Side-chain replacements in an antibody Fv against a DUF6985 protein

The target was a bacterial DUF6985 domain-containing protein: MLHDIFGEITFDIGWKRETDISLFGKNYTVKLKIQAYFEEDGITQEQEKSYLAYREDEAGKLHAAEALLRSYSDAPTTRFCPKTLLFGRDGSCALLFDDVEEPEEGIAVCLLPEEKVVSQDEYL

The starting Fv had a heavy chain (HC) and a light chain (LC), each numbered sequentially: VH: QVQLVESGGGVVQPGRSLRLSCAASGFTFSTYIMHWVRQAPGKGLEWVALIGDDGIEKYYSDSVKGRFTISRDNSKNTLYLQLKSLRPDDTAVYYCVGFKPPFYTGLRIHWGQGTLVTVSS VL: DIQMTQSPSSLSASIGDRVTITCRASRHINNALNWYQHKPGRAPKLLIYEKDKLQAGVPSRFSGSGSGTDFTFTISSLQPEDFATYYCQQTITRSSAFGGGTKVDIK

Predicted starting complex, target first:
Amino acid sequence: MLHDIFGEITFDIGWKRETDISLFGKNYTVKLKIQAYFEEDGITQEQEKSYLAYREDEAGKLHAAEALLRSYSDAPTTRFCPKTLLFGRDGSCALLFDDVEEPEEGIAVCLLPEEKVVSQDEYL
Amino acid sequence: QVQLVESGGGVVQPGRSLRLSCAASGFTFSTYIMHWVRQAPGKGLEWVALIGDDGIEKYYSDSVKGRFTISRDNSKNTLYLQLKSLRPDDTAVYYCVGFKPPFYTGLRIHWGQGTLVTVSS
Amino acid sequence: DIQMTQSPSSLSASIGDRVTITCRASRHINNALNWYQHKPGRAPKLLIYEKDKLQAGVPSRFSGSGSGTDFTFTISSLQPEDFATYYCQQTITRSSAFGGGTKVDIK
């Protein structure tokens, strides 16, 4: 469907499209996912607001993610690979990474409402 | 170790009520959507009800709407199904199912072993 | 509500045979389709999710394919432990309807 805020998205276990981000001077194509369990659940106002907040200061949000990753690991660019920018039903926002040192777990870098690093198992 | 254990099944007369429980362990229950799925003897799988991870959104199949109530207590890691006005065609094995969509990792789904409800005179 | 039409309702096959089961949705459901194996006295077991993604620990002889409304489940070489009933399930709506099931009997 064509969404006024998110653009062209499809429902496939949540709403999704691709987006590009820059981390540590390198460009990545990641999934933009808007959490929903079923198609008829739609998109919440909280998800719309948090996406607009993210987009308004995307560079600042990604800079914060870099800082969090540096505090978490001495070699973040070789350890972590970004895969998904996720918007939760409540308006939370996190960037999800593969972790070569914890391949079954991965990490989530939370950006909204607060900045922190957690395991993906705990976040999701 | 992940476990879902259903209880509360039994033999009851038509028009009576039962309450099914499902005790969860080994995973973060409060982050899962929970379902009840049933299988009548000699029949296929039928979705019955679902409840959102925070317990607010609840949905029912047309066959049970108005008679069954799904609920959860995240502090006790327990899912419930209240079955009222039972009919013979509610006779089935009732499965507790936990579902967490694969937003990044593989699908996380857990099934209990089921509890038998028999509705007969 | 989305109707899921699964065929055949039953089949018999020999060990080593290629088995194909189909599932048709009454509307486009994108990739939101699961395949389950169900043996008597046991809980259903997820084999395939999102149409064609193999669940961890599931043997590679199981596969899924399809498009929007028409989906196929394949066992490439039937083994004795594959005697079971198989179900498709659409997961795009809350009602999450199952197909009618396919009983696979092994000679």

However plausible, the structures and binding effects described here were all predicted rather than measured.

Against the starting design, which served as the first template, HC I33D, HC Y104L and LC I92L together lost heavily on predicted binding. HC Ile33 had rested on the target's Tyr37, HC Tyr104 had hydrogen-bonded to its Asp98, and LC Ile92 had lain against its Phe11 and Glu39. The variant could not be placed reliably, and no single replacement could be blamed.

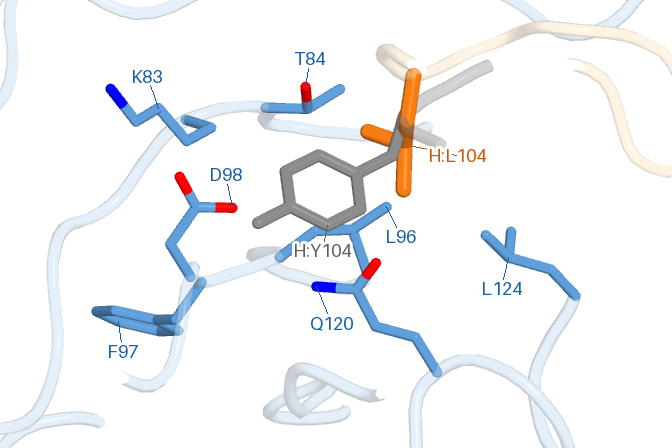
HC Y104L is shown near target Lys83, Leu96, Asp98 and Gln120, with the old side chain gray, the new one orange and target residues blue. Each close-up shows one of several predicted models, with close polar atoms joined by dashes; only those that persist from model to model count as bonds in the text.

The next trial concerned HC P102L, in CDR-H3, and modelled binding held. The proline had touched target Ile13, whereas the leucine found no lasting partner, suggesting that this contact was dispensable. The template was kept.

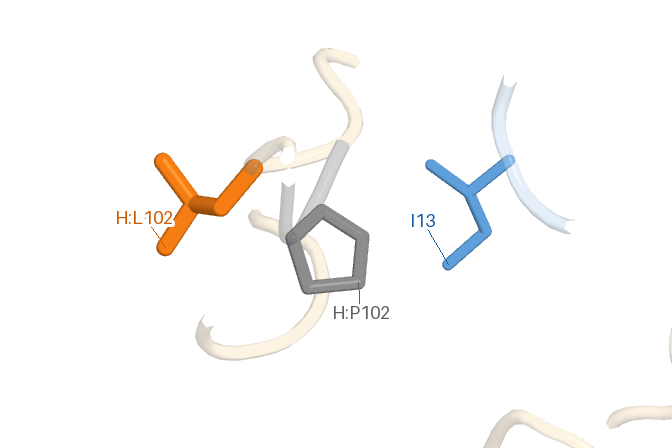
HC P102L is shown with target Ile13.

Introducing HC K100L gave looser predicted binding. The lysine had lain against the target's terminal Leu124 and hydrogen-bonded to its backbone. Leucine did neither here, and new contacts from HC Phe103 to target Lys33 and Leu86 apparently did not compensate.

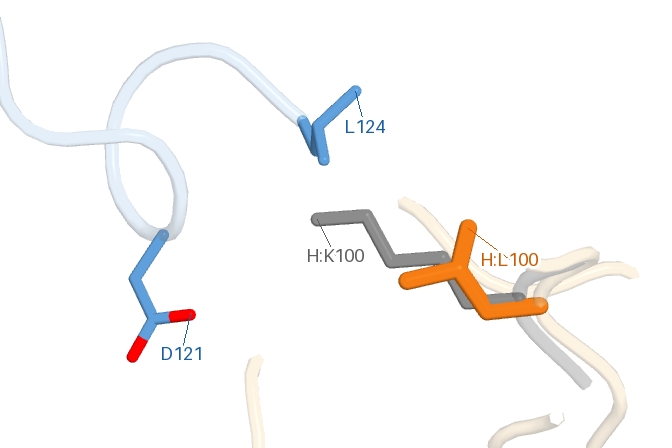
HC K100L is shown with target Asp121 and Leu124.

With HC F103H, computed affinity was maintained, and the template stood. Phenylalanine had fitted against target Ile13, Gln35 and Tyr37, while histidine instead hydrogen-bonded to target Asp121. A large hydrophobic ring therefore seemed unnecessary at this position.

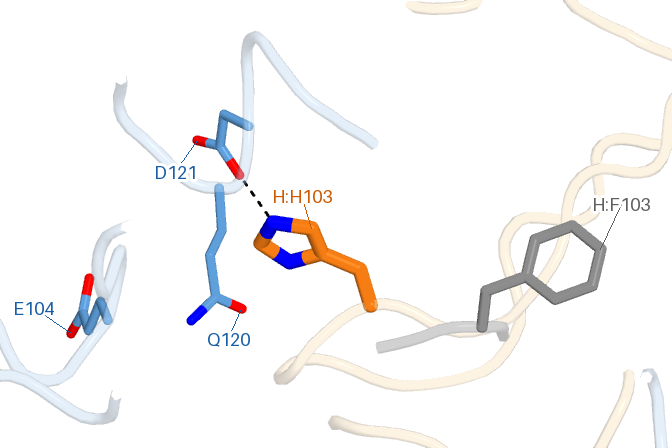
HC F103H is shown near target Glu104, Gln120 and Asp121, with the old binder superposed on the new pose.

When it came to LC T91D, I92P and T93K, in CDR-L3, predicted binding got much worse. The threonines had only grazed the target around Phe38, but LC Ile92 had shared a main-chain hydrogen bond with target Glu39. No trustworthy complex emerged. Proline, lacking an amide hydrogen, may have disrupted that pairing, although the two new charges could also have been responsible.

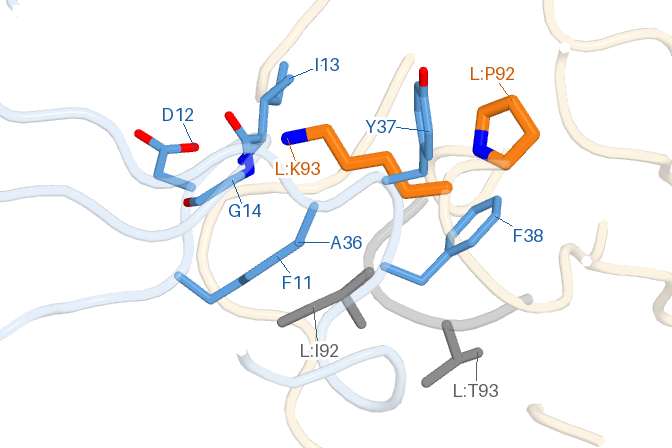
LC I92P and T93K are shown near target Phe11, Tyr37 and Phe38, with the variant superposed on the template's pose.

Compared with the template, HC R108K lost on predicted binding. The CDR-H3 arginine had formed a salt bridge with target Asp121, and the lysine variant had no dependable bound structure. Since the charge was conserved, the reach or hydrogen-bonding geometry of the guanidinium group may have mattered.

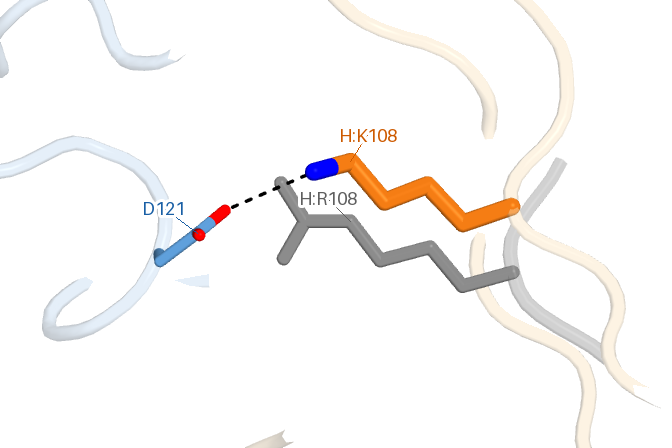
HC R108K is shown with target Asp121.

The replacement examined next was LC R94L, and modelled binding worsened sharply. Arginine had lain against target Phe38, hydrogen-bonded with Glu40 and formed salt bridges to both Glu40 and Asp41. The variant's placement was uncertain, but leucine could offer this acidic patch no counter-charge, which probably explained the loss.

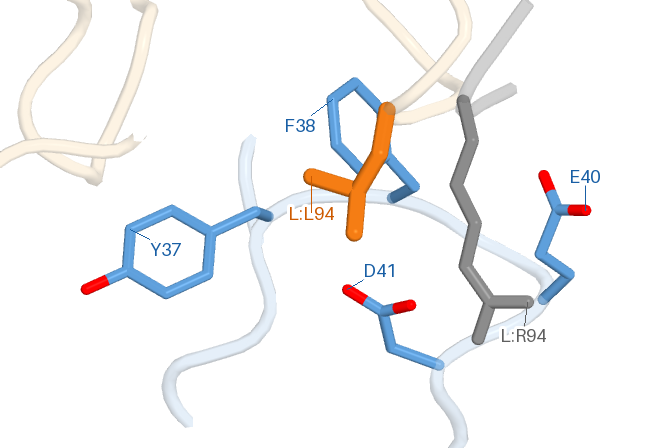
LC R94L is shown near target Phe38, Glu40 and Asp41, with the variant superposed on the template's pose.

Introducing HC G52R into CDR-H2 gave tighter predicted binding. Glycine had made no persistent contact, whereas arginine reached target Tyr37 and formed a salt bridge with Asp41. A second positive charge at the acidic patch seemingly outweighed any repulsion from nearby target Arg89. This variant became the template.

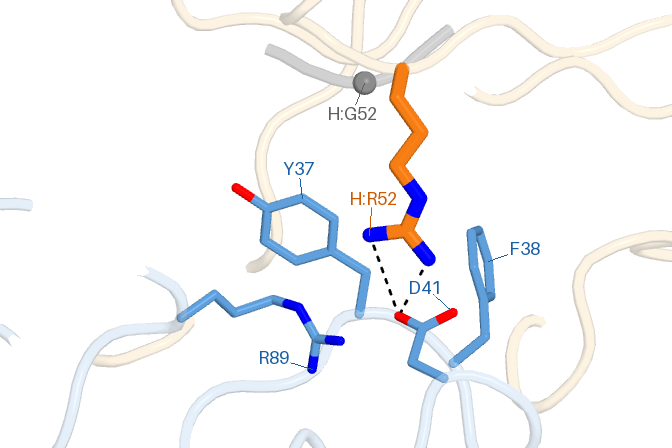
HC G52R is shown with target Tyr37, Phe38, Asp41 and Arg89.

With HC I33L, in CDR-H1, computed affinity was about the same. Leucine kept the isoleucine's contact with target Tyr37 and added one with Phe38, to no evident benefit. Either aliphatic side chain appeared to suit these rings, and the template retained isoleucine.

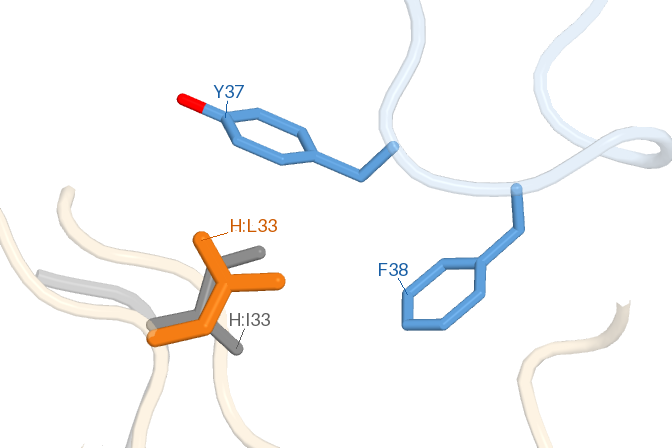
HC I33L is shown with target Tyr37 and Phe38.

As for HC F103P, HC Y104Q and LC A32N, predicted binding got better. At HC 103, proline gave up the phenylalanine's contacts with target Ile13, Gln35 and Tyr37 and sat against Leu96 and Leu124. At HC 104, where tyrosine had by then rested on those two leucines, glutamine touched target Lys83 and Leu96 and hydrogen-bonded to Thr84 and Gln120. LC Asn32 bonded to the backbone of target Phe11 and Ile13, where alanine had been idle. The added hydrogen bonds plausibly helped, though the credit could not be divided. All three replacements entered the template.

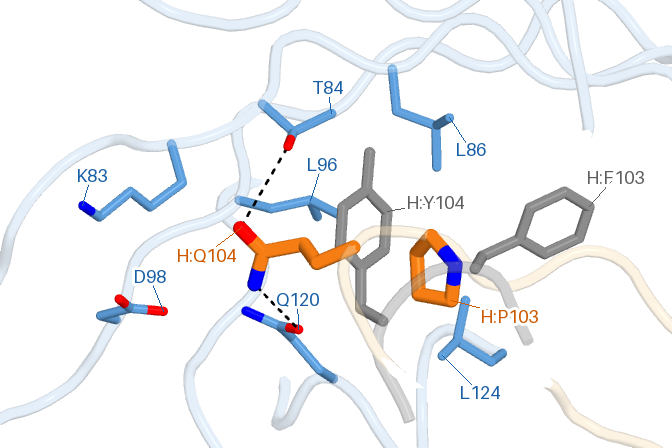
HC Y104Q and F103P are shown near target Lys83, Thr84, Leu96, Gln120 and Leu124.

Against that template, HC P101Q won on modelled binding and was carried forward. Proline had simply leaned on target Tyr37. Glutamine kept that contact, reached target Gln35 and hydrogen-bonded to Tyr37 through its own main chain, perhaps because removing proline freed a backbone amide. Elsewhere, HC Arg108 regained its salt bridge with target Asp121, while HC Thr31 lost a hydrogen bond to target Tyr37.

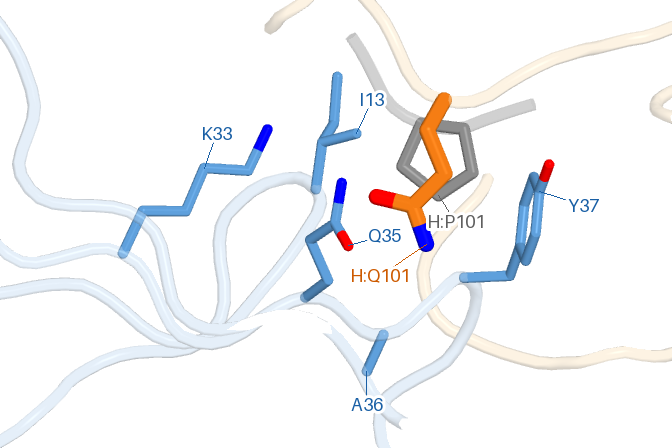
HC P101Q is shown near target Lys33, Gln35, Ala36 and Tyr37.

The following trial combined HC I33L, K100L and T105D, and predicted binding improved. HC Leu33 covered target Tyr37 and Phe38, as isoleucine did in this template. HC Leu100 stayed against target Leu124 without the lysine's hydrogen bond, and neither threonine nor aspartate at HC 105 engaged the target steadily. These direct contacts did not explain the gain, particularly as I33L alone had earlier been neutral and K100L alone unfavorable. The altered CDR-H3 may have settled differently, since HC Gln101 acquired hydrogen bonds to target Lys33 and Gln35 and a contact with Ile13. The variant became the template.

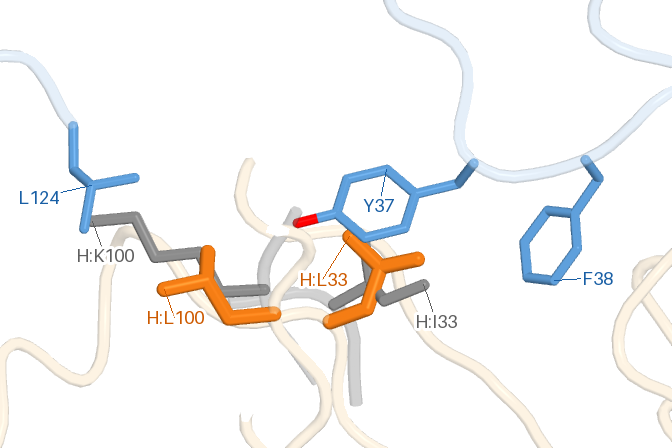
HC I33L and K100L are shown with target Tyr37, Phe38 and Leu124.

Introducing HC D105A, LC N30W and LC N31Y gave far looser computed binding. HC 105 remained out of contact. In CDR-L1, Asn30 had hydrogen-bonded to the backbone of target Phe11, and Asn31 to target Asp12, but the aromatic side chains merely lay against target Thr10 and Asp12. HC Gln101 also lost its bonds to target Lys33 and Gln35. The forfeited hydrogen bonds were a likely cause, though no replacement was tested alone.

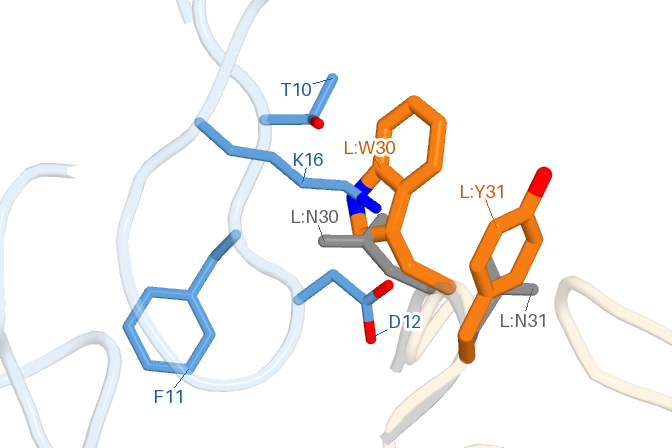
LC N30W and N31Y are shown with target Thr10, Phe11, Asp12 and Lys16.

With HC L107N, LC N30Y and LC R94D, predicted affinity fell steeply. HC Leu107 had touched target Ile13, LC Asn30 had bonded to the backbone of target Phe11, and LC Arg94 had paired with target Asp41. The new contacts could not be established. Aspartate at LC 94 would be expected to repel the acidic patch, and losing this arginine had already proved costly, but the other replacements may have contributed.

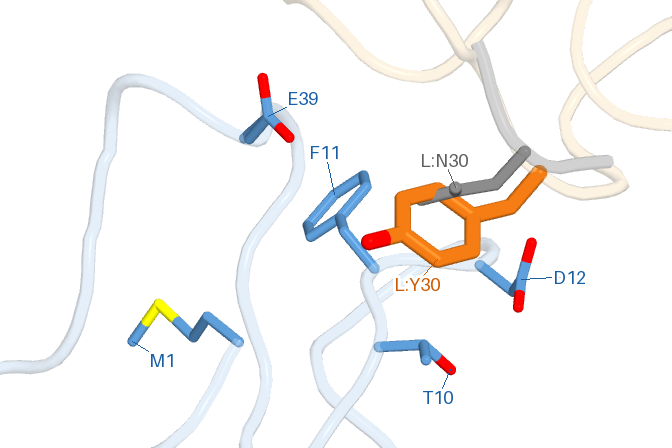
LC N30Y is shown near target Thr10, Phe11 and Asp12, with the variant superposed on the template's pose.

In the case of HC P103S, HC D105F and LC E50D, modelled binding got much worse. HC Pro103 had nestled against target Tyr123 and Leu124, its backbone bonded to target Lys33, whereas serine only brushed Leu124. HC Phe105 found new contacts with target Glu105, Gly106 and Gln120. LC Asp50, like the glutamate before it, touched target Ile13 and lay near the similarly charged Asp12. HC Gln101 and Pro102 also lost their bonds to target Lys33, suggesting that CDR-H3 had been unseated.

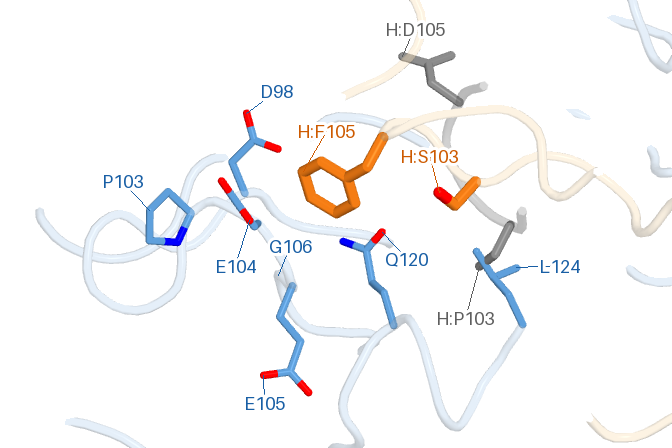
HC P103S and D105F are shown near target Glu105, Gly106, Gln120 and Leu124.

Against the template, HC L50M roughly tied on predicted binding and was not adopted. Leucine and methionine both rested on target Phe38 from CDR-H2, so either hydrophobic side chain seemed adequate.

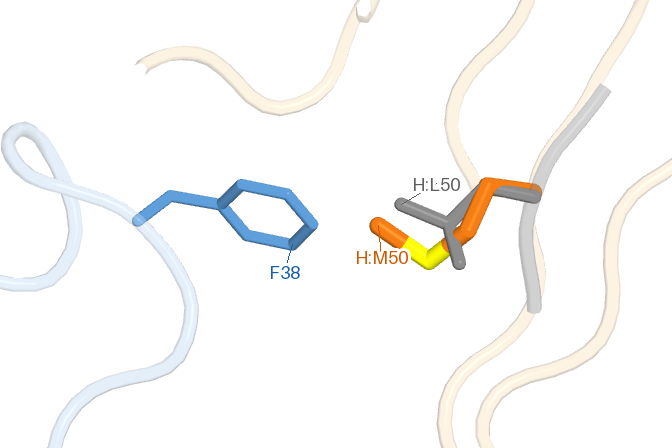
HC L50M is shown with target Phe38.

Another trial concerned LC R27Q, in CDR-L1, and computed binding held. Arginine had formed a salt bridge with target Glu39, while glutamine had no regular partner. That ion pair apparently contributed little, and the template was unchanged.

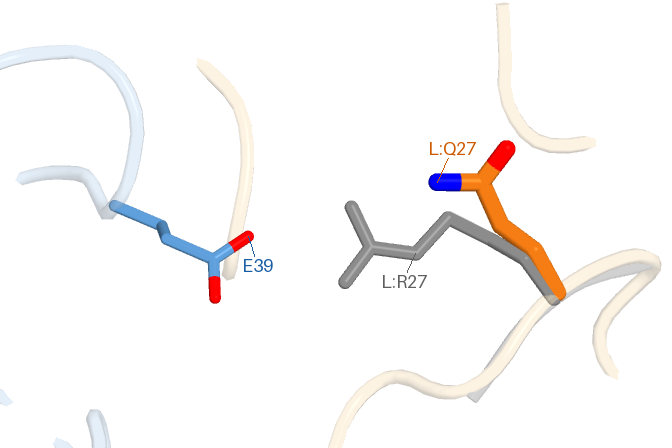
LC R27Q is shown with target Glu39.

The best design carried HC I33L, G52R, K100L, P101Q, F103P, Y104Q and T105D, together with LC A32N. It was predicted to bind far better than the starting Fv, through a confidently modelled interface. Its sequence was: VH: QVQLVESGGGVVQPGRSLRLSCAASGFTFSTYLMHWVRQAPGKGLEWVALIRDDGIEKYYSDSVKGRFTISRDNSKNTLYLQLKSLRPDDTAVYYCVGFLQPPQDGLRIHWGQGTLVTVSS VL: DIQMTQSPSSLSASIGDRVTITCRASRHINNNLNWYQHKPGRAPKLLIYEKDKLQAGVPSRFSGSGSGTDFTFTISSLQPEDFATYYCQQTITRSSAFGGGTKVDIK

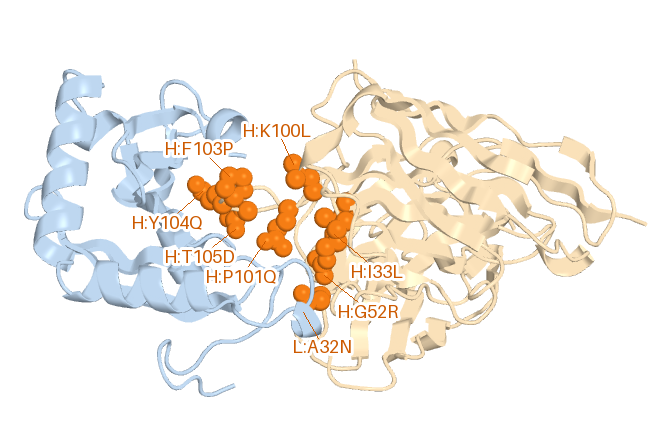
The whole final complex is shown with the target pale blue, the binder pale orange and side chains that differ from the start as orange spheres.

The predictions favored arginine opposite particular acidic sites on the target: LC 94 at Glu40 and Asp41, HC 52 at Asp41, and HC 108 at Asp121. They also favored glutamine at HC 101, hydrogen-bonding along the target segment from Lys33 to Tyr37. Each of these preferences was supported by a single replacement. The target's Tyr37 and Phe38 accepted medium-sized hydrophobic side chains at HC 33 and 50, while LC 27 and HC 102 tolerated the changes tried.

On the weaker evidence of combined replacements, the predictions favored asparagines at LC 30 to 32 to hydrogen-bond with the target loop from Phe11 to Ile13, a residue at LC 92 able to pair with the backbone of target Glu39, and proline and glutamine at HC 103 and 104. They argued against removing the three key arginines, even for lysine at HC 108, and against combinations that put bulky aromatics at LC 30 and 31, proline at LC 92 or aspartate at HC 33, or that cost CDR-H3 its hydrogen bonds to target Lys33.